Scientist: What surface does the binder cover on this target, a DUF3892 domain-containing protein? Here are the sequences.

Target: MSERKQISCINKNDRSSAYERIASVGGTHNGLRWKLSLSTAILAIENKTSSFYTSVGGHVRNVIVSTRNGVKYLKTEADHDTPDNLLSLPECP

Starting binder: QSILREIFEIAVVILKKVDPDVPIHYEMSSVKSYDTLIDFVADKLRKADRRIRERFVRALERAYETIKPYFSDKERKEFERFIKRLKKKLGLN

Backbone model:
């Protein structure tokens, strides 16, 4: 069974495209800070070693891998297309 | 985040895929060289037979192909050299 971790923060790059703006995702799991590059987080999902969710205002949303123009990115299940729910998270320390 | 740390995180993802029960307890990262990283992976696979070691390397190679567009030419060469050196350490030349 994969480990289920809350993403509570991201780090943004300076790319103009919302599909590409997330550089890293992070949070706290079992009392310890963690942070992964976007590509490593995608690998963790695809290899089923971790699953991720957001929890904002009591709403839990699963994080999924999506593809645009052959390039993979992360979004929540509640996002229509661009990863707006993830982009709204605070910057990771 | 250095490419060495990224490769370490990817290796952990693949280790957990191949052996979900492997004890990887996150300490403050002290991996400062490719020699240390190679020794870390070899230690985690010390009781694995050849078939499991081969499965690990194949999964690592597939992960590399997925993420390599995000790396510079220098970073790609570092990752490829890491894989080559790791295969030798694992006896899979």
């Amino acid at each position: 069974m994969s480990e289920r971790k809350q993403i509570s923060c991201i780090n943004k790059n300076d790319r103009s495209s919302a599909y590409e703006r997330i550089a890293s995702v992070g949070g706290t799991h079992n009392g310890l800070r963690w942070k992964l590059s976007l590509s490593t987080a995608i690998l963790a999902i695809e290899n089923k070693t971790s699953s991720f969710y957001t929890s904002v205002g009591g709403h839990v949303r699963n994080v999924i891998v999506s593809t645009r123009n052959g390039v993979k990115y992360l979004k929540t299940e509640a996002d229509h297309d661009t990863p707006d729910n993830l982009l709204s998270l605070p910057e990771c320390p | 985040q250095s490419i060495l740390r990224e490769i370490f995180e990817i290796a952990v993802v693949i280790l957990k895929k191949v052996d979900p029960d492997v004890p990887i307890h996150y300490e403050m990262s002290s991996v400062k060289s490719y020699d240390t990283l190679i020794d870390f992976v070899a230690d985690k696979l010390r009781k694995a037979d050849r078939r499991i070691r081969e499965r690990f390397v194949r999964a690592l190679e597939r992960a590399y192909e997925t993420i390599k567009p995000y790396f510079s030419d220098k970073e790609r060469k570092e990752f490829e050299r890491f894989i080559k050196r790791l295969k030798k350490k694992l006896g899979l030349n």

Colleague: It covers a target helix running through Ser39, Thr40, Leu43, Ala44 and Asn47, with Leu36 and Ser37 on the preceding strand and Thr49 in the following loop. The binder presents its first and third helices. Every structure and outcome here is computed, so none is an experimental observation.

Scientist: What does the substitution I10S do?

Colleague: Ile10, in the binder's first helix, packs against target Leu43. The design scores below the start and has no reliable pose. Small, polar serine probably leaves that leucine poorly covered.

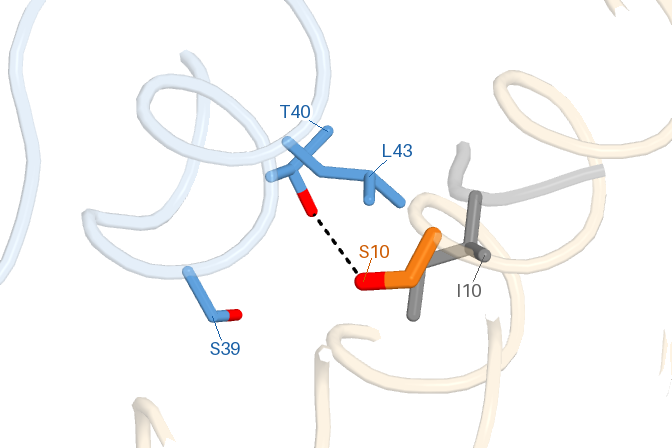
I10S near target Ser39, Thr40 and Leu43, with the old side chain gray, the new one orange and target residues blue. The close-ups each come from a single predicted structure, whose polar contacts are dashed; the discussion ignores those that don't recur across predictions.

Scientist: And E9Q, next door?

Colleague: Binder Glu9 rests on target Leu36. This design scores far above the start and becomes the running best. Gln9 keeps that contact and hydrogen-bonds to the backbone of target Lys35, plausibly because its amide can donate a hydrogen bond where a carboxylate cannot. Target Leu43 also gains binder Thr66 as a partner and loses Val13.

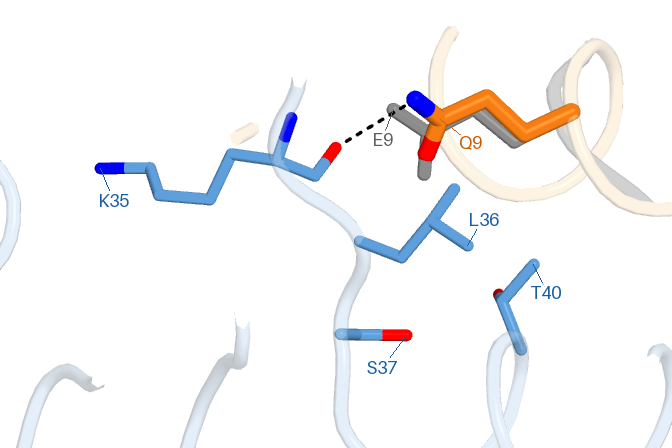
E9Q with target Lys35, Leu36, Ser37 and Thr40.

Scientist: How about I67N, in the third helix?

Colleague: Binder Ile67 lies against target Ser39 and Leu43. With asparagine, the design scores far below the running best, and its placement is uncertain. A polar amide likely suits the leucine's hydrocarbon surface poorly.

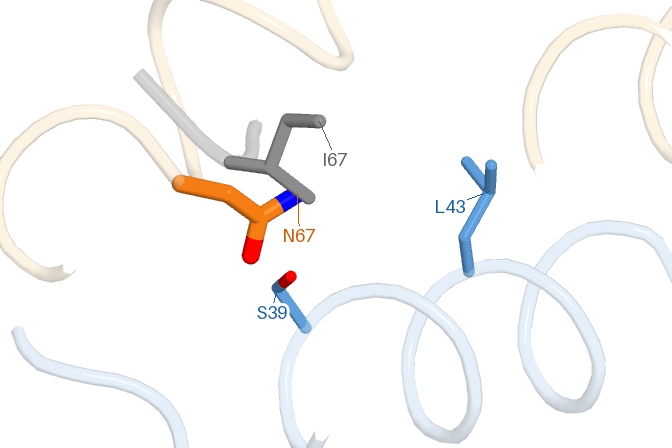
I67N beside target Ser39 and Leu43.

Scientist: What happens with Y70R?

Colleague: Tyr70, also in the third helix, contacts target Ser39 and hydrogen-bonds to the backbone of target Lys72. The variant scores far below the running best. Arg70 only grazes target Ser37 and Ser39. Binder Val13 regains target Leu43, but the binder's Glu6, Lys17 and Ala63 each lose a contact. Flexible arginine apparently cannot replace the rigid ring and its hydroxyl.

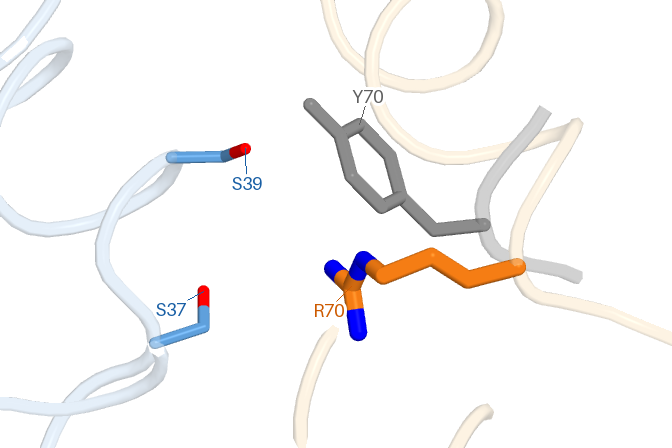
Y70R near target Ser37 and Ser39, with the old binder laid onto the new pose.

Scientist: Suppose Q9S, I14E, K16L and T66L come together?

Colleague: Binder Gln9 engages target Lys35 and Leu36, Ile14 brushes Asn47, Lys16 rests on Thr49, and Thr66 on Leu43. The combination scores far below the running best, without a dependable pose. Serine may be too short to reach the strand, but this design cannot single out a cause.

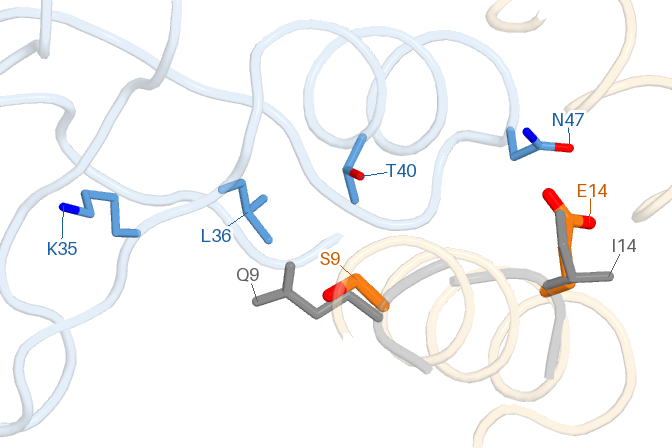
Q9S and I14E on the earlier design's pose, with target Lys35, Leu36, Thr40 and Asn47.

Scientist: Where does E6M land?

Colleague: Glu6, in the binder's first helix, hydrogen-bonds to target Ser37 and Ser39. Methionine leaves the design scoring far below the running best, with no convincing arrangement on the target. The serine hydroxyls probably need a good acceptor, which methionine lacks.

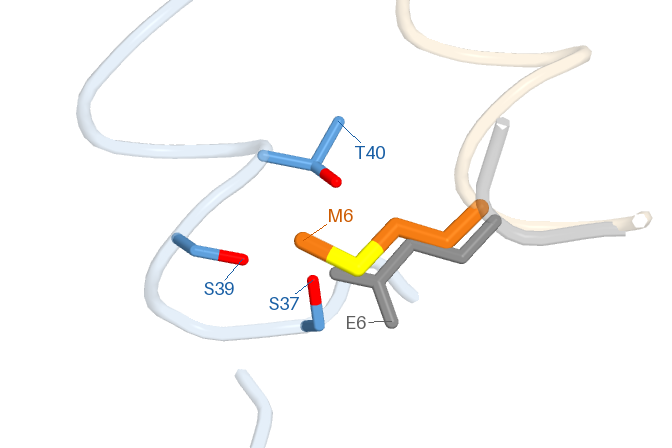
E6M on the earlier design's pose, with target Ser37, Ser39 and Thr40.

Scientist: And K16L by itself?

Colleague: Lys16, further along that helix, leans on target Thr49. This design scores far below the running best. Leu16 still touches Thr49, so the contacts don't explain it. The charge may matter, since Lys16 pairs with target Glu3 in the starting design. This substitution could also have contributed to the combination's result.

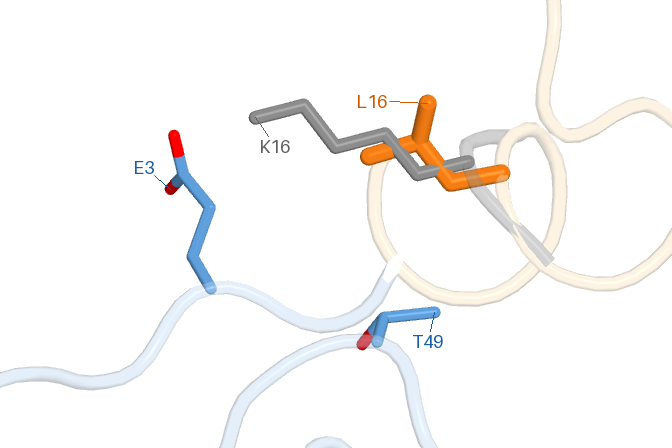
K16L with target Glu3 and Thr49.

Scientist: What comes of A63G?

Colleague: Ala63, in the binder's third helix, packs against target Leu43. The design scores far above the running best and takes its place. Gly63 hardly touches the leucine, but binder Val13 now meets it, Glu6 packs against target Ser37, and Pro69 reaches target Val71, while Tyr70 leaves Ser39. Glycine usually costs helix stability, yet removing the methyl may let the binder settle more snugly.

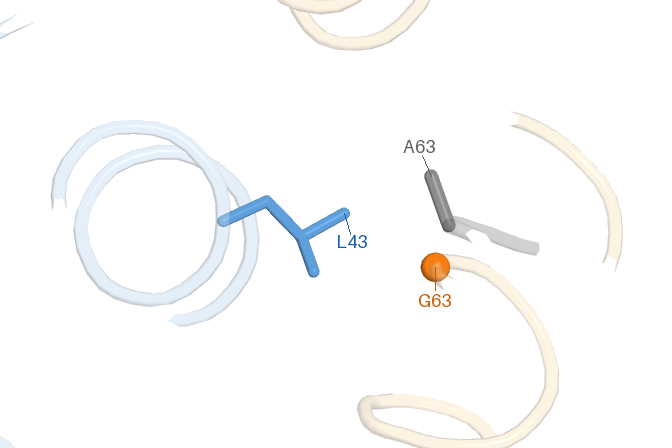
A63G next to target Leu43.

Scientist: How does V13L fare?

Colleague: Binder Val13 sits against target Leu43 and Ala44, and its backbone hydrogen-bonds to Thr49. Leucine scores far below the running best. Of those contacts it keeps only Ala44. Binder Tyr70 returns to target Ser39, but Glu6 stops packing on Ser37 and Lys17 loses its hydrogen bond to Asn47. The longer side chain probably nudges the helix out of position.

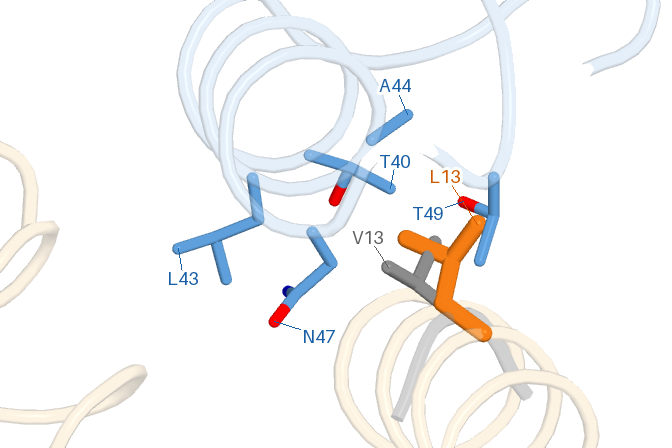
V13L among target Thr40, Leu43, Ala44, Asn47 and Thr49.

Scientist: What about R5G?

Colleague: Arg5, early in the binder's first helix, has no lasting target contact. The design scores about level with the running best, so Arg5 stays. Glycine makes no steady contact either, suggesting this side chain contributes little to the interface.

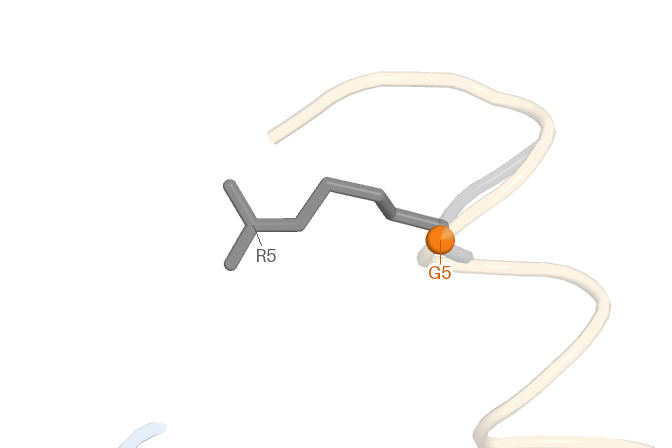
R5G, with no target residue close enough to draw.

Scientist: What if S30D, R55E, A59L and F71Y are combined?

Colleague: Binder Ser30 and Phe71 are in loops, Arg55 and Ala59 are in the third helix, and none steadily touches the target. Together the substitutions score above the running best, and all are carried forward. Tyr71 hydrogen-bonds to target Ser39, Leu59 skims Asn47, and Asp30 and Glu55 stay clear. Binder Gln9 adds hydrogen bonds to target Thr40 and the Ser37 backbone, while Val13 loses Leu43 and Lys17 loses its bond to Asn47. The new hydroxyl is a plausible contributor, but no substitution can take the credit alone.

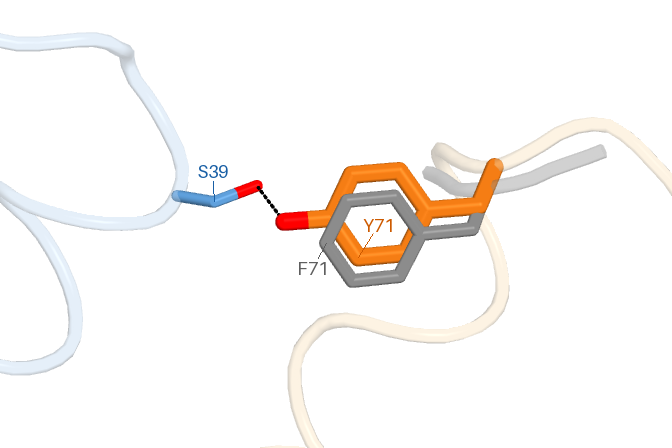
F71Y beside target Ser39.

Scientist: And H25K?

Colleague: His25 lies in a binder loop without any persistent target contact. The design scores far below the running best. Lys25 makes no such contact either, though the bond from binder Val13's backbone to target Thr49 disappears. The cause is unclear, and may be an indirect effect on the binder's shape.

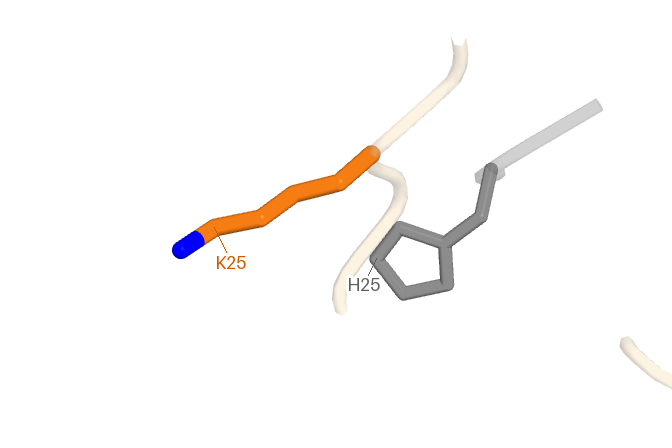
H25K, with no target residue near enough to show.

Scientist: What does Y70H give?

Colleague: Binder Tyr70 now packs against target Leu38, Val71 and Lys72, and still bonds to the Lys72 backbone. With histidine the design scores far below the running best, and no trustworthy pose emerges. Given the arginine result too, the site seems to need tyrosine's combination of ring size and hydroxyl reach.

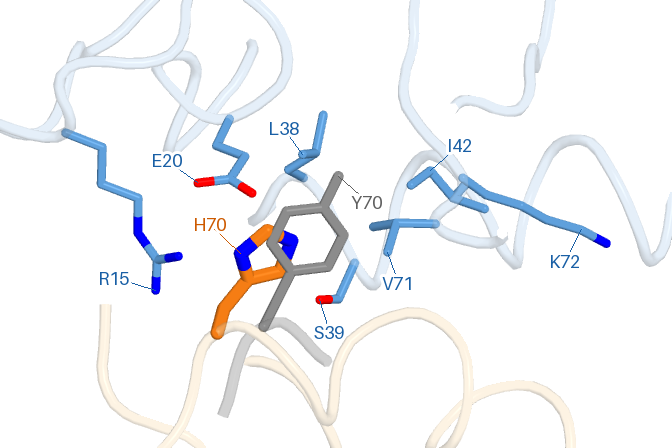
Y70H on the earlier design's pose, with target Arg15, Glu20, Leu38, Ser39, Ile42, Val71 and Lys72.

Scientist: How does I67L compare?

Colleague: Binder Ile67 still lies on target Ser39 and Leu43. Its isomer scores far below the running best. Leu67 keeps both contacts and adds target Ile42, and binder Glu6 bonds to Ser39. However, binder Gln9 loses its bond to target Thr40, and both Val13's backbone bond and Lys16's packing on Thr49 go. The different branching may shift the first helix. With the asparagine result, this suggests that shape matters along with hydrophobicity.

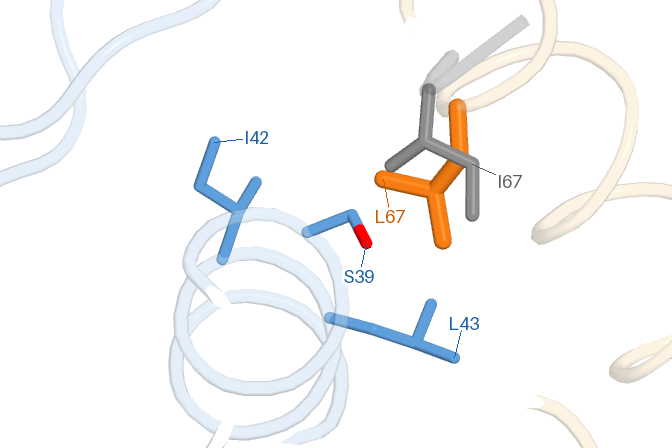
I67L with target Ser39, Ile42 and Leu43.

Scientist: What is the effect of Y71V?

Colleague: Tyr71, in the binder loop after the third helix, hydrogen-bonds to target Ser39. Valine scores far below the running best, leaving the pose unresolved. It removes both ring and hydroxyl, so either loss could be responsible.

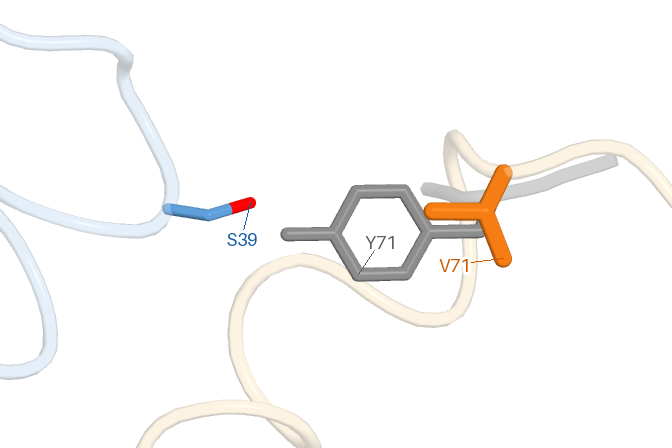
Y71V on the earlier design's pose, near target Ser39.

Scientist: And P69L?

Colleague: Pro69, late in the binder's third helix, touches target Val71. This design scores far below the running best and cannot be placed with confidence. Proline's constrained backbone may help position the neighboring tyrosines, or leucine may simply be too bulky.

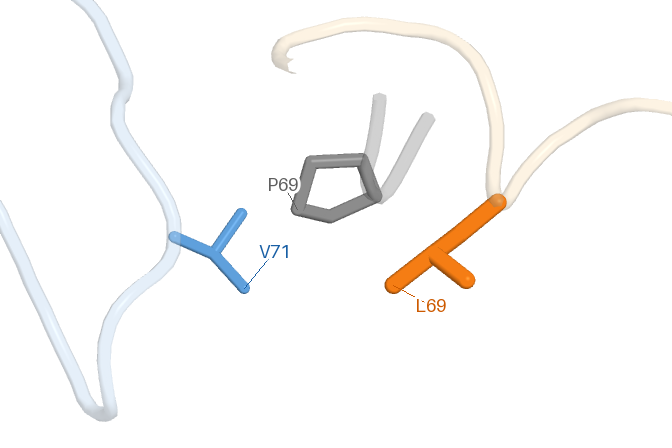
P69L next to target Val71.

Scientist: What about V13H?

Colleague: Binder Val13 now packs against target Ala44 and Thr49, with its backbone bonded to Thr49. Histidine scores far below the running best and yields no credible pose. Like leucine, it is larger than valine, which points to limited room here.

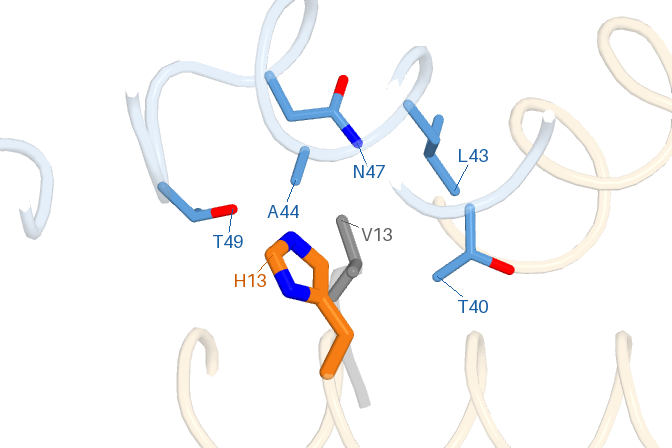
V13H among target Thr40, Leu43, Ala44, Asn47 and Thr49.

Scientist: Which design is best overall?

Colleague: The one carrying E9Q, A63G, S30D, R55E, A59L and F71Y. It scores far above the start and has a confidently predicted interface, though whether it really binds is unknown.

Final binder: QSILREIFQIAVVILKKVDPDVPIHYEMSDVKSYDTLIDFVADKLRKADRRIREEFVRLLERGYETIKPYYSDKERKEFERFIKRLKKKLGLN

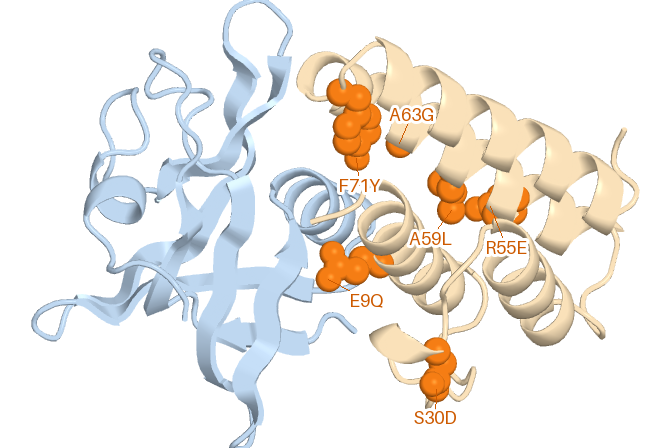
The final complex, with the target pale blue, the binder pale orange and side chains that differ from the start as orange spheres.

Scientist: So what does this target want from a binder?

Colleague: The predictions favor hydrophobic packing around target Leu43, bordered by well-placed hydrogen bonds. Binder Ile10 and Ile67 cover that leucine alongside Thr66, and glycine is preferred to alanine at nearby position 63. Compact Val13 fits against target Ala44 and Thr49, with binder Lys16 on Thr49 and Lys17 on Asn47.

On the polar side, they favor an acceptor at binder position 6 for target Ser37, and glutamine at 9 for target Thr40 and the strand backbone. Binder Pro69 and Tyr70 meet the target around Val71 and Lys72, while Tyr71 offers its hydroxyl to target Ser39.

They disfavor polar replacements at binder positions 10 and 67, larger side chains at 13, methionine at 6, and leucine at 16, 67 or 69. They also argue against swapping either tyrosine for the residues tried, or assuming that a residue without target contacts, such as binder His25, is free to change.